Client: The target is a bacterial sulfurtransferase: MTDHPLDTKGLQCPLPVLRARKAIRAIAIGETLTVEATDPGARKDFPAFCEATGNRLLSVGEQDGILRFVIERTA
The starting nanobody is: EVQLLESGGGEVQPGGSLRLSCAASGFTISNHFMHWYRQAPGKQREWVSTIDTEGLTQYASSVKGRFTISRDNAKNTLYLQMSSLRAEDTAVYYCAKVEQSPNWRTIWLYWGQGTLVTVKP

Predicted complex (target, then binder):
């Protein structure tokens, strides 16, 4: 599984999702985008992003105040 | 040591039902997104269903309305209740979770050994 990191630490809504929208179009179907975010709103925004775009949220984690979303491109 | 052990597969007639189990050890399943995948002979592994840490479930369109993912946190076990089975559901079924290397440079799906489901004509 090929993974692509995306750093959105320090950015606030809507910037993390806008960056993720651009980044996920640049990876192949079946690859993952791993987004790091510090905006608390990301907890709601990224599941909604995945549902709206037809991509699969595989994991949500948090370590040291940094949220990490693993998203598989499926569409 | 992380382990995932699938069971409950077998032969079934079309329209039948089976319940698959995935016993997890070395981690707490309620802290992770848990997935079911399947692989038919000669085909790529395909996603079937996911349950998130809050219990929200999602399904592939091919199984929605027929399959139900669930978990029992006390037994640390993931389930897939399959009903209205069809020939195209014949596959090895795997439970899975995301793993990351300690240096976060590698991400992969960790799989159990699989359990075979055969739907006979």

Consultant: All structures and binding changes here are computed predictions, not measurements.

Client: Numbering sequentially along each chain, the first variant swaps the binder's H to F at position 35 and I to R at position 107. H35 packs against target L58 and hydrogen-bonds to its backbone, while I107 touches target D3 and V70. In which direction does the pair push binding?

Consultant: Sharply downward, in the prediction, and no reliable pose emerges. Phenylalanine cannot make that hydrogen bond, and arginine may crowd its site, but the effects can't be separated. The starting design remains the reference, the best so far.

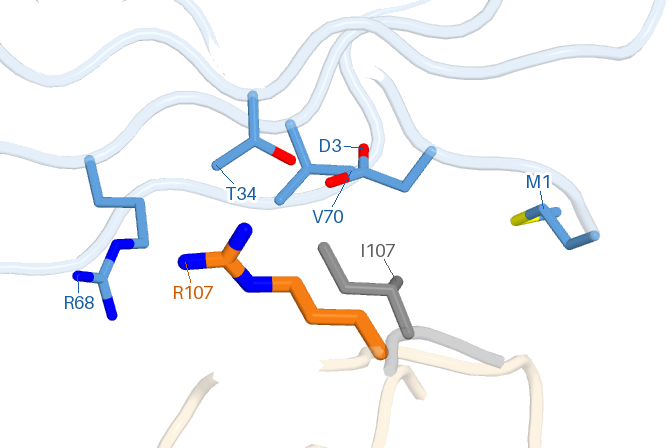
I to R at position 107, overlaid on the earlier pose, with the old side chain gray, the new orange, and target residues including D3 and V70 blue. Dashes in these pictures mark polar contacts in a single prediction; only those that persist from model to model count as bonds in the text.

Client: Binder L109, in CDR3, rests against target M1. With L to K at position 109, does the nanobody still hold on as well?

Consultant: No, it is predicted to hold on far less well, with no dependable placement. A charged tip probably suits this greasy contact poorly.

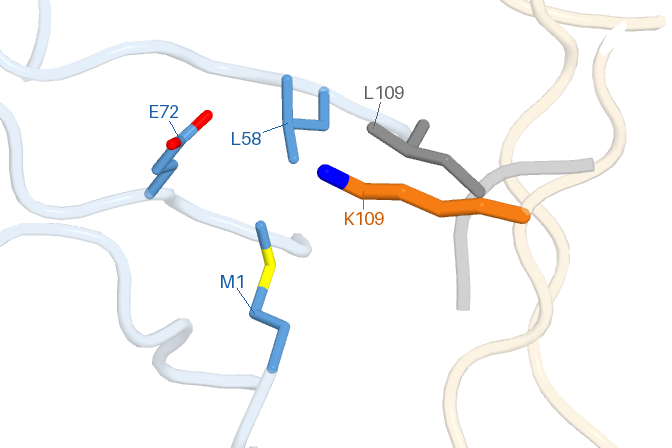
L to K at position 109, with target M1, L58 and E72.

Client: Binder F33, in CDR1, lies across the target strand from L57 to V60. How would you classify F to Y at position 33?

Consultant: Neutral for predicted affinity, so the reference keeps F33. Tyrosine covers the same stretch, suggesting that the ring does the work and the hydroxyl adds little.

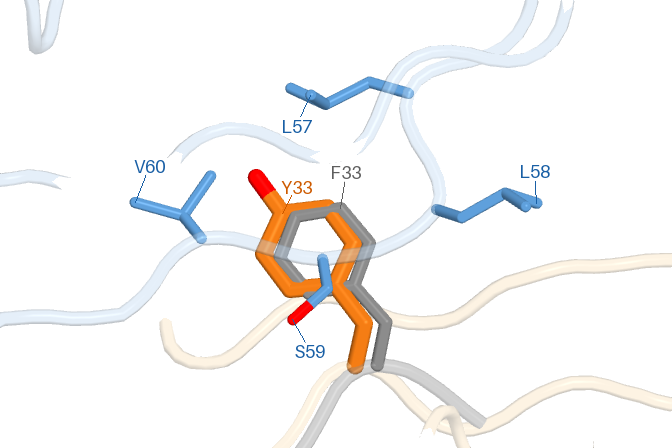
F to Y at position 33, with target L57 through V60.

Client: Can you tell me how binding shifts, if at all, with L to Y at position 109, replacing the leucine against target M1?

Consultant: Computed binding shifts far downward. No trustworthy pose results; a broad, rigid ring may not fit where leucine does.

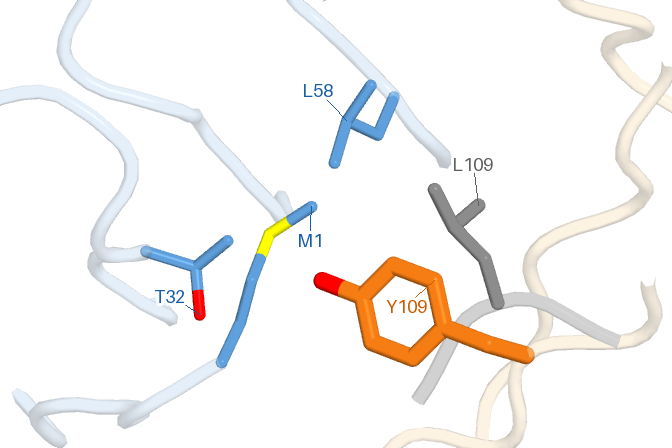
L to Y at position 109, with target M1, T32 and L58.

Client: Binder F33 shares target L58 and S59 with V98 of CDR3. Does F to M at position 33, with V to E at position 98, reduce binding?

Consultant: Yes, predicted binding falls greatly, and the pose is uncertain. Burying a carboxylate against leucine could be costly, as could losing the ring, but neither swap is isolated.

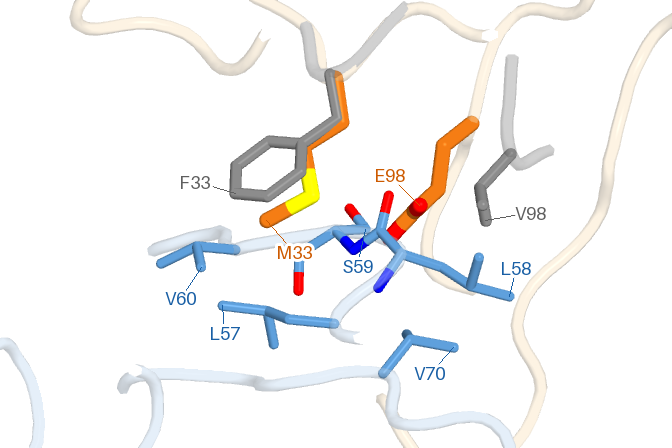
F to M at position 33 and V to E at position 98, overlaid on the earlier pose, with target L57 through V60 and V70.

Client: Which way does binding go when F to M at position 33, on that same strand, accompanies W to Y at position 104? Binder W104, in CDR3, leans on target R68.

Consultant: Downward, as modelled. M33 keeps the strand contacts, Y104 only grazes target D3, Q63 and R68, and binder I107 gains a backbone-to-backbone hydrogen bond with target M1. Reduced packing surface at either swapped position might outweigh that gain.

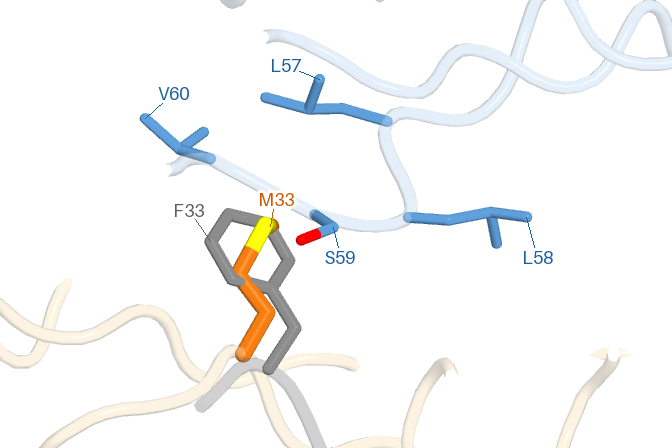
F to M at position 33, with target L57 through V60.

Client: With L to T at position 109, again the contact with target M1, does the binder hold on as well as before?

Consultant: No, its expected grip is much weaker, without a convincing pose. Threonine is probably too short and polar to replace leucine's packing.

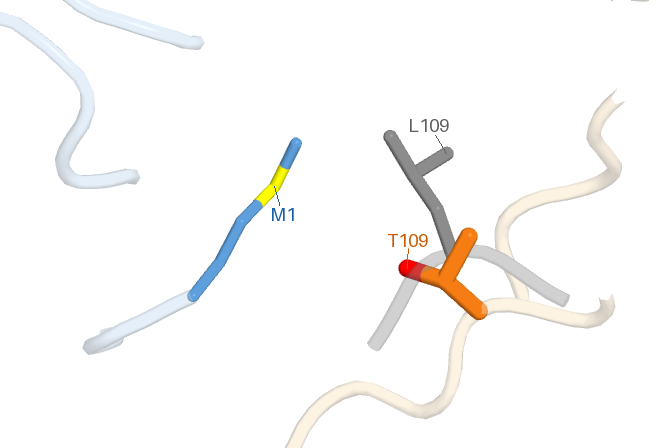
L to T at position 109, with target M1.

Client: Classify I to F at position 107, where the CDR3 isoleucine meets target D3 and V70.

Consultant: Strongly affinity-reducing, by prediction. The binder can't be placed with confidence, and my inference is that this site lacks room for a ring.

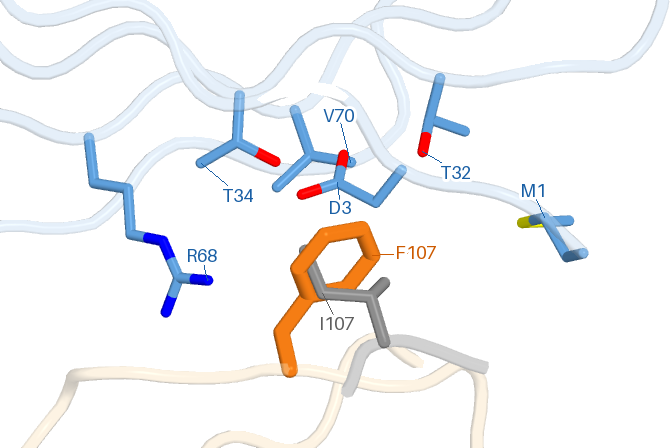
I to F at position 107, with target residues including D3, T34 and V70.

Client: How does binding shift, if at all, with V to I at position 98? The valine touches target L58 and S59.

Consultant: It shifts downward in the model. Isoleucine touches the same residues, so the contacts don't explain the loss, though its extra carbon may strain a snug fit.

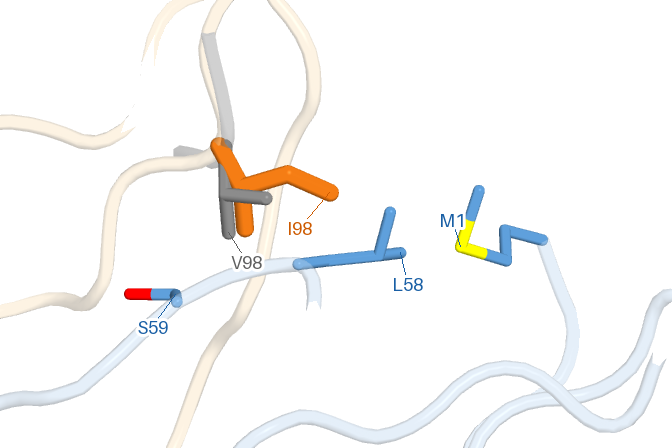
V to I at position 98, with target M1, L58 and S59.

Client: In CDR3, Q100 only brushes target R68 and V70, while I107 meets target D3 and V70. Does Q to Y at position 100, with I to V at position 107, reduce binding?

Consultant: No, it increases predicted binding, and this variant becomes the reference. Y100 settles against target R68 and V70 and hydrogen-bonds to S59, while V107 keeps the V70 contact. The ring plausibly fills space that glutamine leaves open, but either swap could contribute.

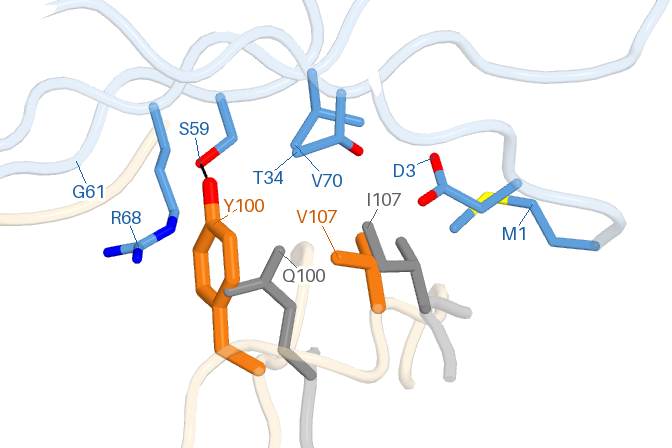
Q to Y at position 100 and I to V at position 107, with target residues including S59, R68 and V70.

Client: Binder N103, in CDR3, has no lasting target contact. In which direction does N to D at position 103 push binding?

Consultant: Nowhere; computed binding stays about level, and N103 stays. Aspartate makes no stable contact either, so its charge presumably faces solvent.

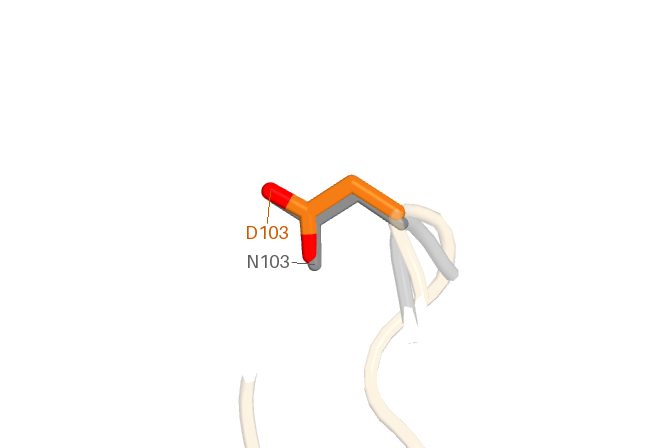
N to D at position 103, with no target residue close enough to draw.

Client: Binder I29, in CDR1, also lacks a steady partner on the target. Does the variant with I to F at position 29 hold on as well?

Consultant: No, it is predicted to hold on less well. Phenylalanine gains no partner, so contacts offer no explanation; its bulk might disturb the loop carrying F33.

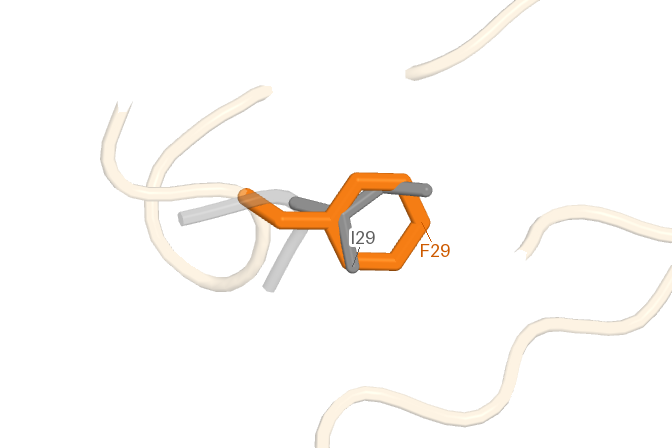
I to F at position 29, with no target residue in range.

Client: Classify E to G at position 99, a CDR3 residue without consistent target contact.

Consultant: Affinity-reducing, as computed. Glycine doesn't engage the target either, so the cause is unclear. It may loosen the loop between binder V98 and Y100.

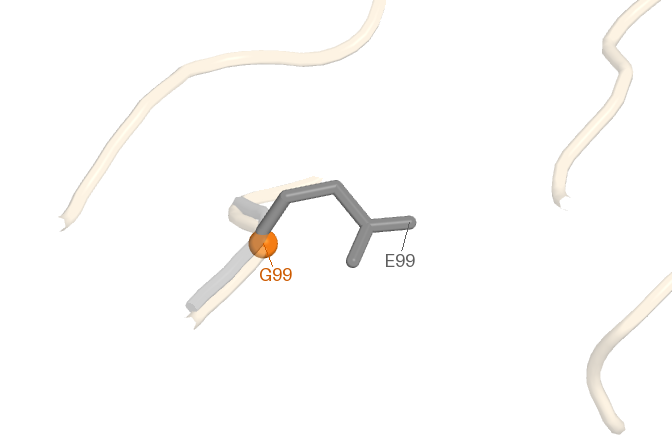
E to G at position 99, with no target residue near enough to show.

Client: Binder Y100 hydrogen-bonds to target S59 and lies against R68 and V70. Can you tell me how binding shifts with Y to L at position 100?

Consultant: The prediction shifts downward. Leucine retains only target V70, and binder W104 trades its packing and hydrogen bond with target Q63 for contact with E36. Tyrosine probably spans this surface better and helps position the loop.

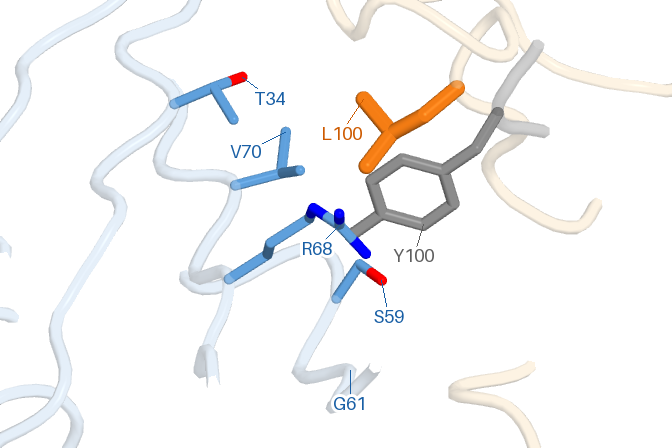
Y to L at position 100, with target residues including S59, R68 and V70.

Client: Does F to H at position 33, over target L57 to V60, reduce binding?

Consultant: Yes, modelled binding drops steeply, leaving no credible pose. Since tyrosine is tolerated, the strand seems to favor a larger, more hydrophobic ring than histidine's.

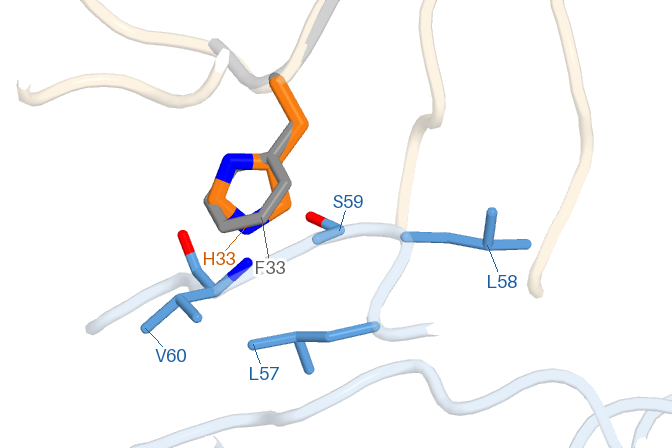
F to H at position 33, overlaid on the earlier pose, with target L57 through V60.

Client: Binder H35 hydrogen-bonds to target L58's backbone, and W104 bonds to target Q63 and touches R68. Which way do H to Y at position 35 and W to H at position 104 push binding?

Consultant: Far downward, by prediction, with the pose unresolved. Both variants replacing H35 fare badly, suggesting that its compact, hydrogen-bonding ring matters, although each carries a second swap.

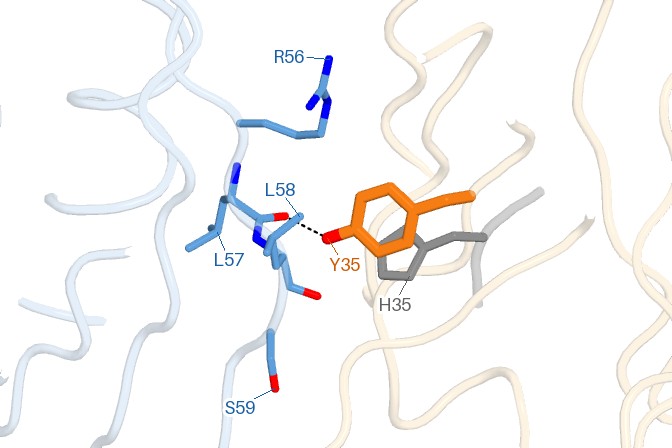
H to Y at position 35, with target R56 through S59.

Client: With L to M at position 109, where leucine touches target M1, does the binder hold on as well?

Consultant: Yes, and even better in the prediction, so M109 joins the reference. It now packs against target L58. Flexible, uncharged and hydrophobic, methionine may adapt to this patch in a way lysine, tyrosine and threonine cannot.

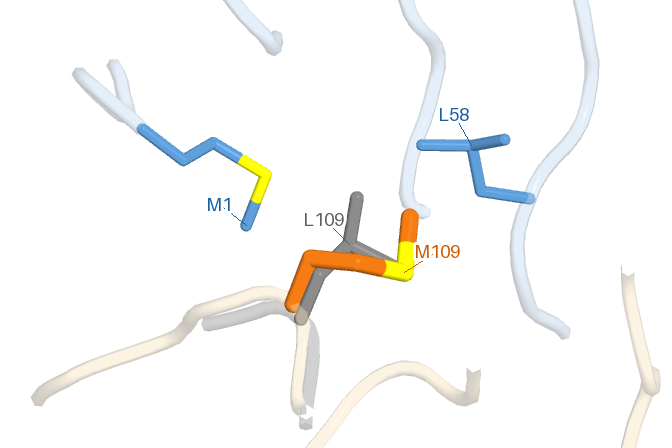
L to M at position 109, with target M1 and L58.

Client: Classify W to R at position 104. The tryptophan packs against target Q63 and R68 and hydrogen-bonds to Q63.

Consultant: Affinity-enhancing, as modelled, making this the new reference. Yet R104 has no persistent target contact. Binder V107 picks up target T34 and binder M109 picks up target M1, while binder Y100 loses its bond to target S59 and its packing on V70. The loop may settle differently with a residue comfortable in solvent, but the contacts don't clearly explain the gain.

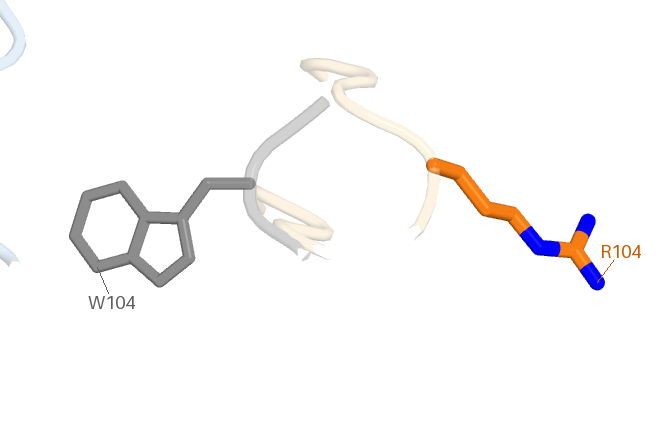
W to R at position 104, with the old binder overlaid on the new pose and no target residue close enough to draw.

Client: Which design comes out best overall?

Consultant: That last reference: EVQLLESGGGEVQPGGSLRLSCAASGFTISNHFMHWYRQAPGKQREWVSTIDTEGLTQYASSVKGRFTISRDNAKNTLYLQMSSLRAEDTAVYYCAKVEYSPNRRTVWMYWGQGTLVTVKP

It carries Q to Y at position 100, W to R at position 104, I to V at position 107 and L to M at position 109. Its predicted binding is far better than the starting design's, with moderate confidence in the interface.

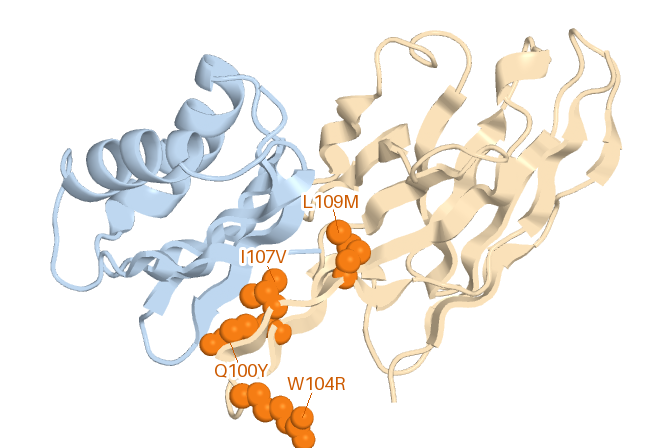
The final complex, with the target pale blue, the binder pale orange and the changed side chains as orange spheres.

Client: What does this target want from a binder?

Consultant: The predictions favor closely fitted, mostly hydrophobic packing across its strands. That means phenylalanine or tyrosine at binder position 33 over target L57 to V60, and probably histidine at 35 for the backbone bond to target L58. Framework W47, never varied, rests on target R56.

In CDR3, they favor valine at 98 against target L58, S59 and V70, tyrosine at 100 against target R68, a compact residue like valine at 107 against target D3, T34 and V70, and methionine at 109 against target M1. Arginine is preferred to tryptophan at 104, even without steady contact.

They disfavor histidine at 33, extra bulk at 98 or 107, leucine at 100, and charged, short polar or aromatic side chains at 109. Away from the direct contacts, they also argue against phenylalanine at 29 and glycine at 99.